# Reading a designed interface on the SOUL heme-binding protein from Chlamydomonas

Target sequence: MMLPNSNEADPIFPPYTVVSKNADYALRLYDVFPVVEMDYGRREEGYASLGSYFDGSNDAGEKFAYSQPVVMEYHPDGRKVMQMYVGARRGQEAAAASGAKPPPVSSLPAPSEPGVRLNVSGGELVAVAQFDGFITPTSAEAVRRRLAACLARDGLKTADTDGEGGRFRCSQYGAVYQLGPRLNELLLRVKL
Starting binder sequence: GYSEEEKEEIKRAAKIEIVETYSEDEGSPEEQAAKMSDAELLELAEILRHQLGEAFLELVKEVL

Predicted complex (target, then binder):
């Protein structure tokens, strides 16, 4: 059965440059960008509370452009953080797609939902490996090990935060922006 | 409009897409989706609007 075509307004993406790419991974240099984030137990908690920020759940009632991907950050103590890129006020998607810089985090209204916070991401070199299927801590750990091995093979070191026993991140792209197998990404920060 | 058969096919596919988006359970997406009620389908389509889009939500509303 065919689901809706990706005729939605294009999402906006955090800004990065591809530094290099091979069959196993890409290296992306991310600019600094603002996010809303929260600790979550069940994934739907994050989608609901963070999504509401984009629909006006903030102290200015402002609406924001939907963005891709959603990032799940997994910590060694079992803590999980969901993050969504806040790159443009709703109605300004075309400017963002044309290279307008995201708003500074200091200019963004405070979240209204409990547990939702503004933060800054990016400003980092990131190794990125694609995978499909479900994103679970177990399946993502397998991809993390593979990516770490590829980096070691190539003489690259992960940053201390993302080293053995550290955190890692998964990017999930929404289905309406994909044709075919589900696209996920495993992210490891690389030491410059 | 959609036939009743088409509506059921669309609901099934939509439930699978939702499970593949939000679930952390390792079980079959088809098996998990089969347990989702139509009320849960609508609620989750609304919750996941950021990831799945408004066209998806409107399709779900149309077939329910």
């Amino acid at each position: 059965m065919m689901l809706p075509n990706s005729n939605e307004a294009d999402p906006i993406f955090p800004p990065y440059t591809v530094v290099s790419k091979n069959a196993d991974y890409a290296l992306r240099l991310y600019d600094v960008f603002p996010v809303v984030e929260m600790d979550y137990g069940r994934r739907e908690e994050g989608y609901a509370s963070l999504g509401s920020y984009f629909d006006g759940s903030n102290d200015a009632g402002e609406k924001f452009a939907y963005s891709q991907p959603v990032v799940m950050e997994y910590h060694p103590d079992g803590r999980k953080v969901m993050q969504m890129y806040v790159g443009a006020r709703r109605g300004q998607e075309a400017a963002a797609a044309s290279g307008a810089k995201p708003p500074p985090v200091s200019s963004l209204p405070a979240p209204s939902e409990p547990g939702v916070r503004l933060n800054v991401s990016g400003g980092e070199l990131v190794a990125v490996a694609q995978f499909d299927g479900f994103i679970t801590p177990t399946s993502a750990e397998a991809v993390r090990r593979r990516l770490a091995a590829c980096l070691a093979r190539d003489g690259l070191k992960t940053a201390d935060t993302d080293g053995e026993g550290g955190r890692f991140r998964c990017s999930q792209y929404g289905a309406v922006y994909q044709l075919g197998p589900r696209l996920n990404e495993l992210l490891l920060r690389v030491k410059l | 409009g959609y036939s009743e058969e088409e509506k059921e096919e669309i609901k099934r596919a939509a439930k699978i897409e939702i499970v593949e988006t939000y679930s952390e359970d390792e079980g079959s997406p088809e098996e998990q989706a089969a347990k989702m009620s139509d009320a849960e389908l609508l609620e989750l389509a609304e919750i996941l609007r950021h990831q799945l889009g408004e066209a998806f939500l409107e399709l779900v509303k149309e077939v329910l």

Everything said here about structure or binding is computed, not measured in a laboratory.

## The loop after helix 1, and the helices beside it

Step 1. The starting binder is the first parent sequence, meaning the best so far. Its Glu24, in the loop after helix 1, rests on the target's Arg43 and forms salt bridges with Arg43 and Lys80. Its Pro29, in helix 2, lies against the target's Phe134. Tell me whether Glu24→Asp + Pro29→Ser affects how the binder binds the target.

Result: It seems to: predicted binding weakens by a wide margin. The model no longer settles on one placement, so no new contacts can be read. Asp keeps the charge on a shorter side chain, and Ser gives up nonpolar surface; either may matter. The parent sequence stays.

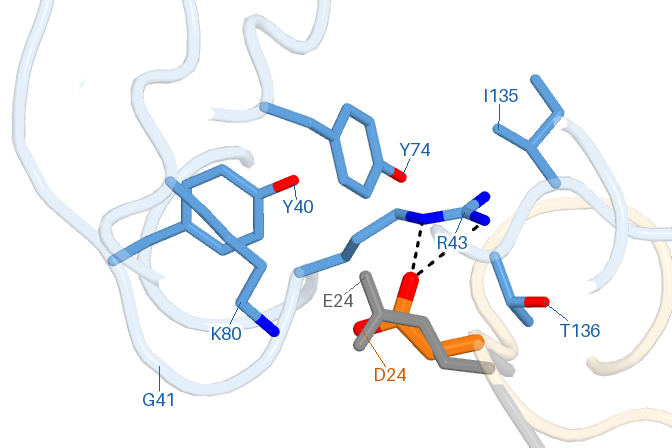
Close-up of Glu24→Asp (old side chain gray, new one orange) with target residues in blue, including Arg43, Tyr74 and Lys80. Throughout, dashed lines are the polar contacts of just the one model drawn; the description keeps to bonds found in a majority of the models.

Step 2. The binder's Ala14, in helix 1, has no lasting contact with the target. Its Leu52, in helix 3, only grazes the target's Ala175 and Val176. Rate Ala14→Thr + Leu52→Phe: helps, hurts, or neutral?

Result: Hurts, and the predicted loss is large. Again the binder's placement is uncertain. Both new side chains are bulkier, so crowding is a plausible cause, though the contacts cannot confirm it. The parent sequence stays.

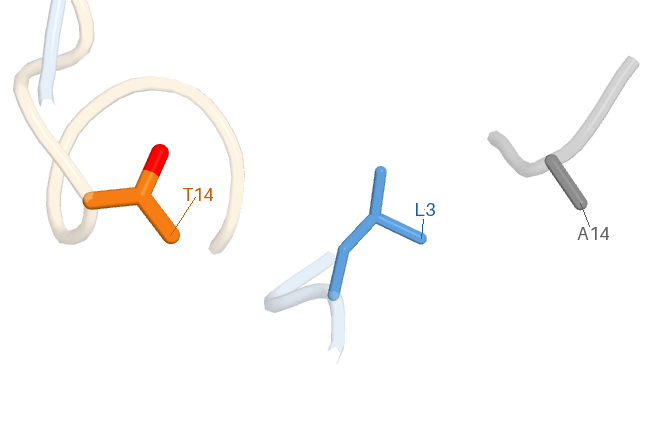
Close-up of Ala14→Thr, laid onto the earlier design's pose, with the target's Leu3.

Step 3. The binder's Tyr22, near the end of helix 1, lies against the target's Glu44 and Tyr47. Its Ala55, in helix 4, offers a backbone hydrogen bond to the target's Glu8. Predict the consequence of Tyr22→His + Ala55→Leu for target engagement.

Result: Probably much weaker engagement. No dependable placement emerges. His has a smaller, more polar ring than Tyr, which may suit this spot less, but Leu55 could equally be to blame. The parent sequence stays.

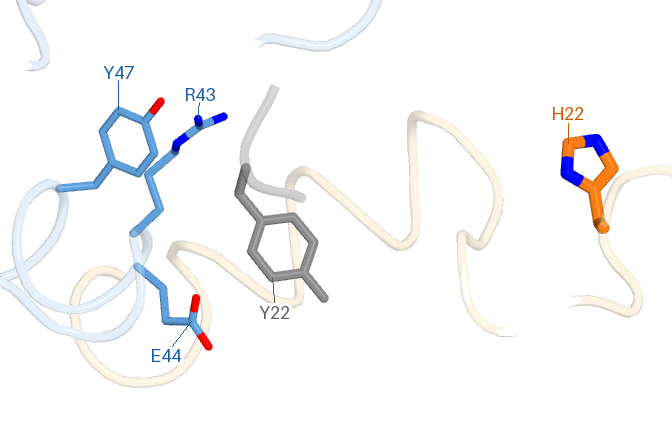
Close-up of Tyr22→His, laid onto the earlier design's pose, with the target's Arg43, Glu44 and Tyr47.

## Around Met1, Tyr47 and Gln172

Step 4. The binder's Ala13, in helix 1, makes no steady contact, while its Leu48, in helix 3, sits on the target's Tyr47. Tell me whether Ala13→Asp + Leu48→Ala affects how the binder binds the target.

Result: It doesn't appear to; the prediction is about level. Asp13 just brushes the target's Met1, and Ala48 loses Tyr47. Ala is probably too small to reach that ring, yet the loss costs little here. The parent sequence stays.

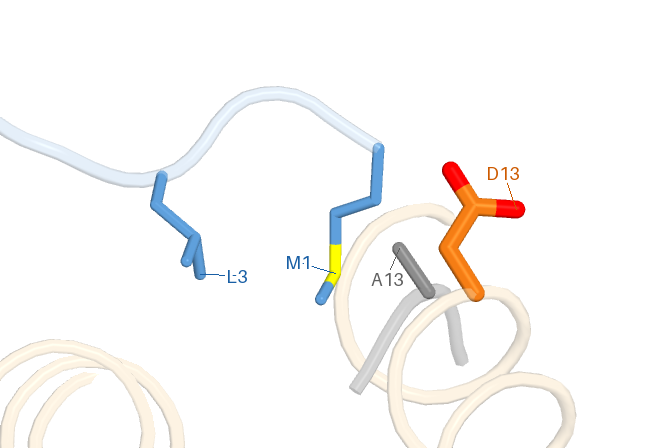
Close-up of Ala13→Asp with the target's Met1 and Leu3.

Step 5. The binder's Ile10, in helix 1, has no steady contact. Its Gln51, in helix 3, lies against the target's Tyr47, Val70 and Gly174 and hydrogen-bonds to Gln68 and Gln172. Rate Ile10→Trp + Gln51→Phe: helps, hurts, or neutral?

Result: Helps, by a clear predicted margin. Trp10 now reaches the target's Met1 and Leu179. Phe51 gives up the side-chain hydrogen bonds but keeps its three packing partners and adds Gln172 and Tyr173. The extra nonpolar surface probably outweighs the lost polar contacts, though the two mutations are not separated. Both carry forward into a new parent sequence.

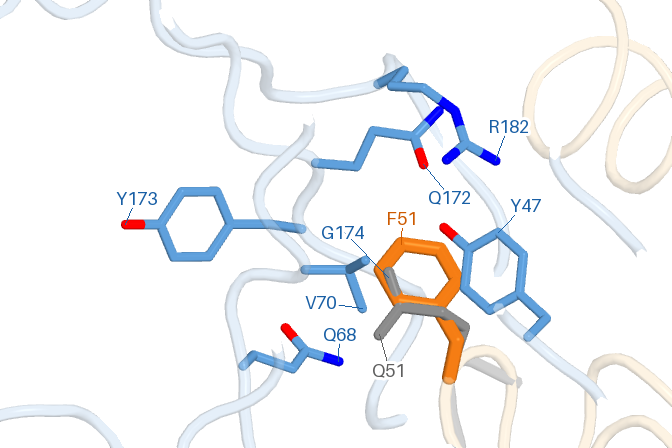
Close-up of Gln51→Phe with target residues including Tyr47, Val70, Gln172 and Tyr173.

Step 6. In the new parent sequence, the binder's Glu20, in helix 1, lies against the target's Phe134. Its Ile47, in helix 3, touches the target's Glu44, Tyr47 and Ala48. Predict the consequence of Glu20→Gln + Ile47→Val for target engagement.

Result: Probably no change in engagement. Gln20 keeps Phe134 and adds Arg182, while the smaller Val47 keeps only Ala48. Gln is close to Glu in size, which may be why losing the charge costs little. The parent sequence stays.

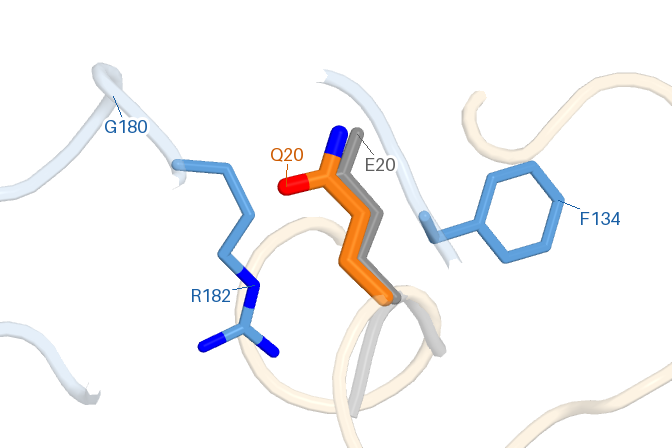
Close-up of Glu20→Gln with the target's Phe134, Gly180 and Arg182.

## From Arg43 across to Pro4 and Leu179

Step 7. The binder's Glu24 still pairs with the target's Arg43 and Lys80, and now also hydrogen-bonds to Tyr74. Its Leu59, in helix 4, lies on the target's Pro4. Tell me whether Glu24→Asp + Leu59→Asp affects how the binder binds the target.

Result: It seems to: predicted binding weakens plainly. Asp24 keeps both salt bridges but loses Tyr74, and Asp59 has no steady contact. A charged side chain is probably a poor substitute for Leu beside Pro4, though Asp24 may share the blame. The parent sequence stays.

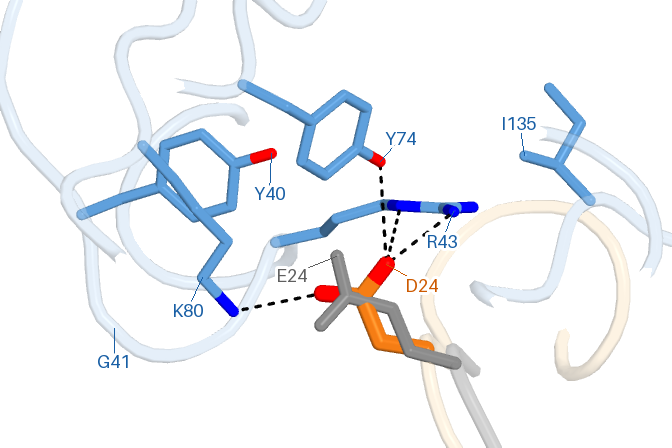
Close-up of Glu24→Asp with target residues including Arg43, Tyr74 and Lys80.

Step 8. The binder's Tyr22 now rests on the target's Glu44 alone, and its Leu59 on Pro4. Rate Tyr22→Gly + Leu59→Phe: helps, hurts, or neutral?

Result: Hurts badly, by prediction, and the binder's position becomes unclear. Gly removes the whole Tyr side chain, a likely loss, but the bulkier Phe59 cannot be excluded. The parent sequence stays.

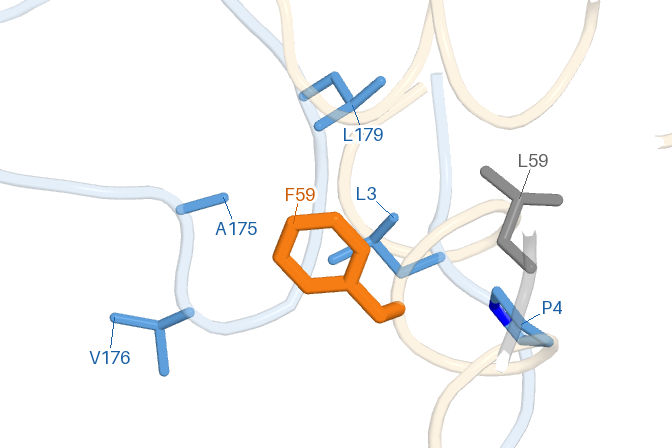
Close-up of Leu59→Phe, laid onto the earlier design's pose, with target residues including Pro4, Ala175 and Leu179.

Step 9. The binder's Trp10 covers the target's Met1 and Leu179, and its Glu20 touches Phe134. Predict the consequence of Trp10→Arg + Glu20→Asn for target engagement.

Result: Probably much weaker engagement. Arg10 finds no steady partner, while Asn20 keeps Phe134. Nearby, the binder's Glu17 and Phe56 lose Leu179, and Leu59 loses Pro4. Charged Arg is likely a poor stand-in for Trp on this nonpolar patch. The parent sequence stays.

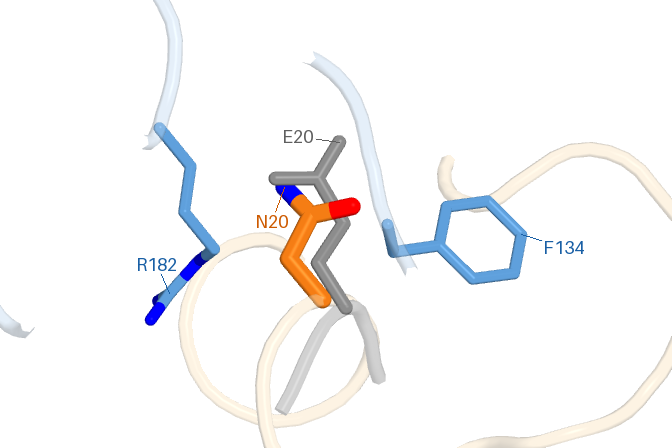
Close-up of Glu20→Asn with the target's Phe134 and Arg182.

## Phe134, the threonines and Gly51

Step 10. The binder's Glu20 lies against the target's Phe134; its Glu58, in helix 4, touches nothing steadily. Tell me whether Glu20→Ser + Glu58→Ala affects how the binder binds the target.

Result: It doesn't appear to, as modelled. Ser20 moves its contact to the target's Arg182, adding a backbone hydrogen bond there, and Ala58 remains without a partner. Position 20 seems not to depend on a charge. The parent sequence stays.

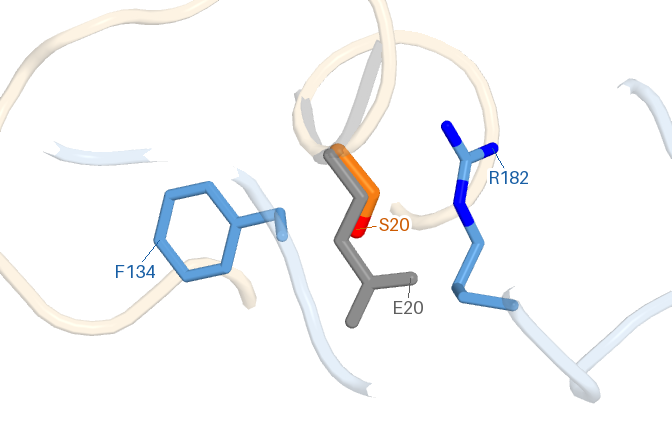
Close-up of Glu20→Ser with the target's Phe134 and Arg182.

Step 11. The binder's Glu26, in the loop after helix 1, packs against the target's Thr136 and hydrogen-bonds to Thr136 and Thr138. Its His50, in helix 3, lies against Gly51 and Tyr66. Rate Glu26→Asp + His50→Pro: helps, hurts, or neutral?

Result: Neutral, by prediction. Asp26 keeps hydrogen bonds to both threonines, plausibly because it is still an acid, and Pro50 keeps Gly51 and Tyr66. The parent sequence stays.

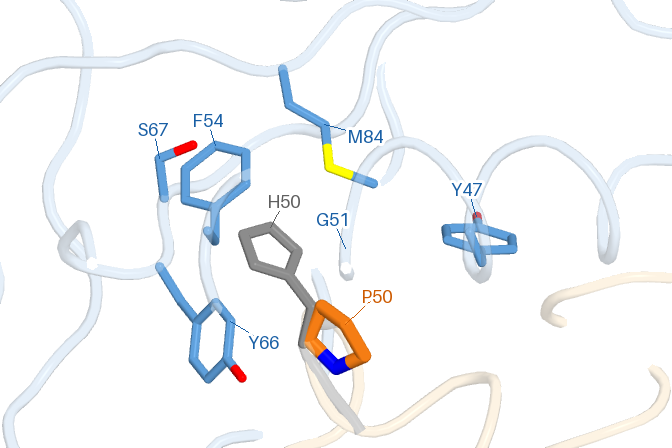
Close-up of His50→Pro with target residues including Gly51, Phe54, Tyr66 and Ser67.

Step 12. The binder's Thr21, in helix 1, packs on the target's Tyr47, hydrogen-bonds to Arg182, and makes backbone hydrogen bonds to Arg43 and Gln172. Its Glu24 pairs with Arg43 and Lys80. Predict the consequence of Thr21→Asp + Glu24→Gly for target engagement.

Result: Probably much weaker engagement, with no reliable placement. Gly24 cannot supply the negative charge that faced Arg43 and Lys80, a likely cost; the share due to Asp21 is unknown. The parent sequence stays.

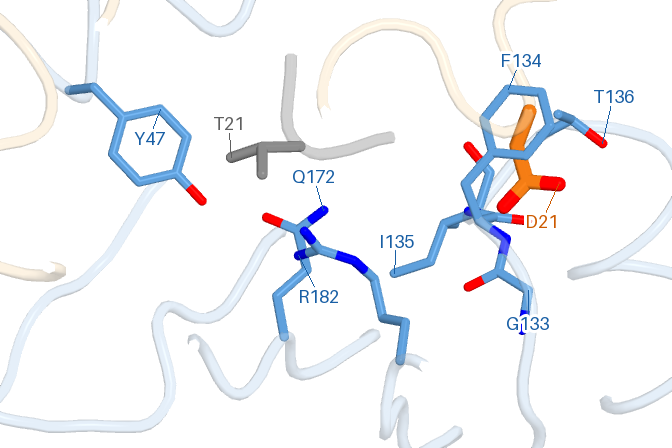
Close-up of Thr21→Asp, laid onto the earlier design's pose, with target residues including Tyr47, Gln172 and Arg182.

Step 13. The binder's Trp10 sits on the target's Met1 and Leu179, and its Glu26 bonds to Thr136 and Thr138. Tell me whether Trp10→Met + Glu26→Ser affects how the binder binds the target.

Result: It seems to: predicted binding weakens plainly. Met10 keeps Met1 but loses Leu179, and Ser26 loses its steady contacts. Both replacements are smaller, which probably limits their reach. The parent sequence stays.

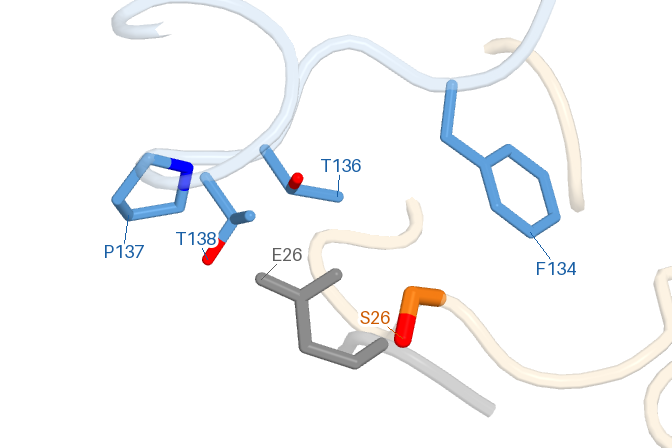
Close-up of Glu26→Ser with the target's Phe134, Thr136, Pro137 and Thr138.

## Glu44, Arg182 and the Glu8 end

Step 14. The binder's Tyr22 rests on the target's Glu44, while its Asp25, in the loop after helix 1, only skims Phe134 and Thr136. Rate Tyr22→Gln + Asp25→Ser: helps, hurts, or neutral?

Result: Hurts, with a large predicted drop and no trustworthy placement. Gln has no ring and is more polar than Tyr, a plausible reason, although Ser25 changes too. The parent sequence stays.

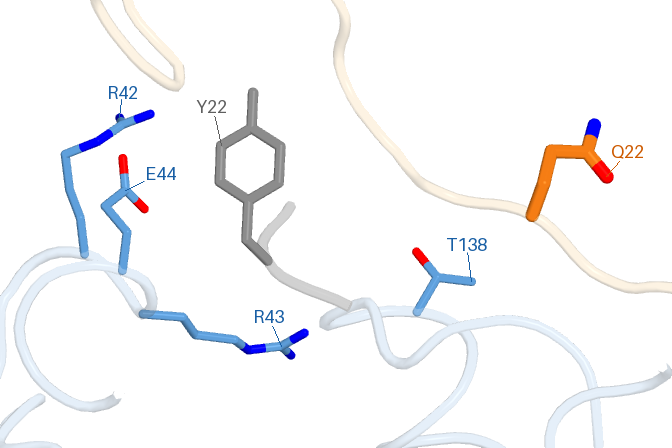
Close-up of Tyr22→Gln, laid onto the earlier design's pose, with the target's Arg42, Arg43, Glu44 and Thr138.

Step 15. The binder's Glu17, in helix 1, packs on the target's Leu179 and forms a salt bridge with Arg182. Its Tyr22 touches Glu44. Predict the consequence of Glu17→Asp + Tyr22→Gly for target engagement.

Result: Probably much weaker engagement, again without a clear placement. Losing the ring at 22 is a likely contributor; whether the shorter acid at 17 adds to the damage cannot be told. The parent sequence stays.

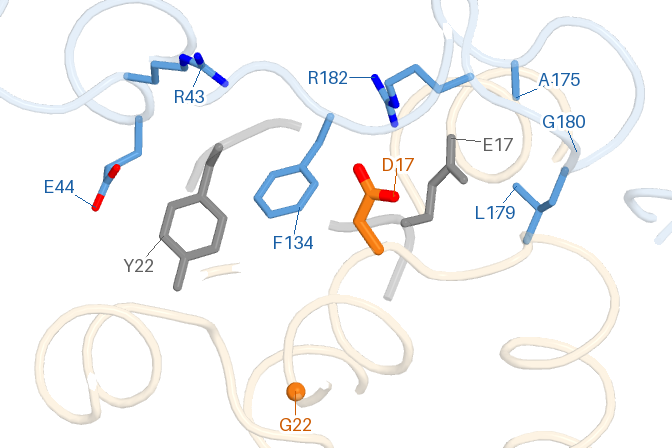
Close-up of Glu17→Asp + Tyr22→Gly, laid onto the earlier design's pose, with target residues including Glu44, Leu179 and Arg182.

Step 16. The binder's Gly53, in the loop before helix 4, grazes the target's Glu8. Its Glu54, opening helix 4, packs on Glu8 and makes a backbone hydrogen bond to it. Tell me whether Gly53→His + Glu54→Asn affects how the binder binds the target.

Result: It seems to: predicted binding weakens greatly. Yet His53 gains Ser6 and Glu8, and Asn54 keeps both its contacts. A few contacts vanish elsewhere, such as Leu59 on Pro4, but they don't clearly explain so large a drop. The parent sequence stays.

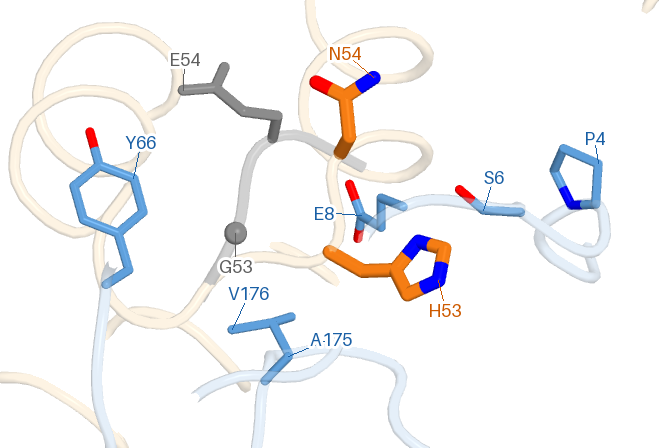
Close-up of Gly53→His + Glu54→Asn with target residues including Ser6, Glu8 and Tyr66.

Step 17. The binder's Ala13 lies on the target's Met1, and its Tyr22 on Glu44. Rate Ala13→Leu + Tyr22→Phe: helps, hurts, or neutral?

Result: Helps, by a clear predicted margin. Leu13 stays on Met1, and Phe22 touches Arg43, Glu44 and Tyr47. Both mutations add nonpolar character, a likely benefit, but their shares are unknown. Both carry forward into a new parent sequence.

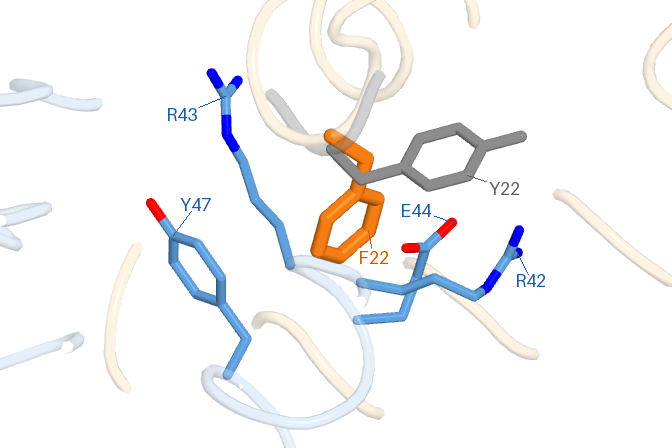
Close-up of Tyr22→Phe with the target's Arg42, Arg43, Glu44 and Tyr47.

Step 18. The binder's Tyr2, in the loop before helix 1, barely meets the target's Pro4, where its Leu59 also packs. Predict the consequence of Tyr2→Asp + Leu59→Gln for target engagement.

Result: Probably no change in engagement. Asp2 has no steady contact, while Gln59 trades Pro4 for Met1. Gln is uncharged and long enough to find another partner, which may be why little is lost. The parent sequence stays.

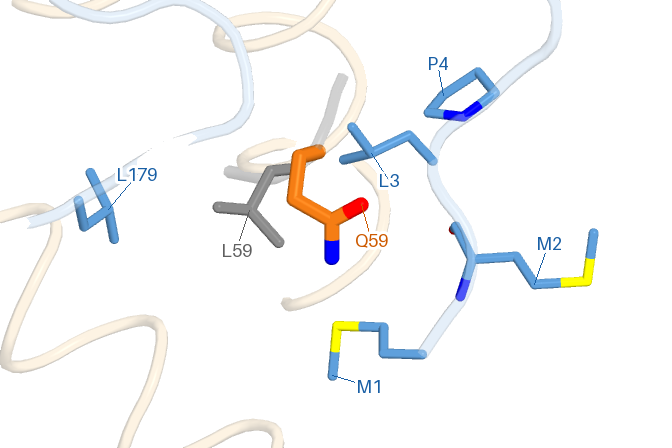
Close-up of Leu59→Gln with target residues including Met1, Pro4 and Leu179.

## The final sequence

The best design is the parent sequence set in step 17. It carries Ile10→Trp, Ala13→Leu, Tyr22→Phe and Gln51→Phe, and is predicted to bind far better than the starting binder.

Final binder sequence: GYSEEEKEEWKRLAKIEIVETFSEDEGSPEEQAAKMSDAELLELAEILRHFLGEAFLELVKEVL

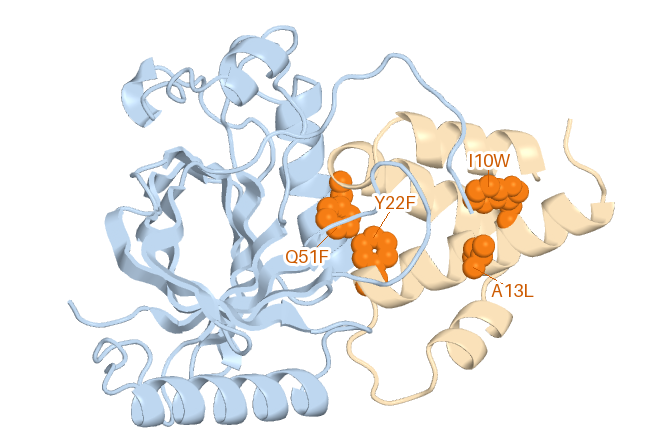
The whole final complex, target pale blue and binder pale orange, with the side chains that differ from the start as orange spheres.

## What this target wants from a binder

The predictions favor a large nonpolar side chain at binder position 10, over the target's Met1 and Leu179. Trp is in the best design, while Arg and Met both appear in weaker ones. Position 51 favors Phe among Tyr47, Val70 and Tyr173, and Leu at 13 suits Met1. Each of these gains came with a partner mutation, so its own share is uncertain.

Position 22 favors a six-membered aromatic ring near Glu44 and Tyr47. Phe appears in the best design, whereas His, Gln and Gly all come with large predicted losses, each alongside another change.

Acids suit the positively charged residues: Glu24 faces Arg43 and Lys80, and Glu17 faces Arg182. Shortening or removing Glu24 always accompanies a loss, though never alone. At 26, either acid can reach Thr136 and Thr138; Ser loses them.

Some positions look forgiving. Position 20 accepts Gln or Ser, and 59 accepts Gln, though Asp there accompanies a loss. The predictions also advise caution about changing Gly53 and Glu54 together, or adding bulk at 14 and 52, even where the contacts don't show why.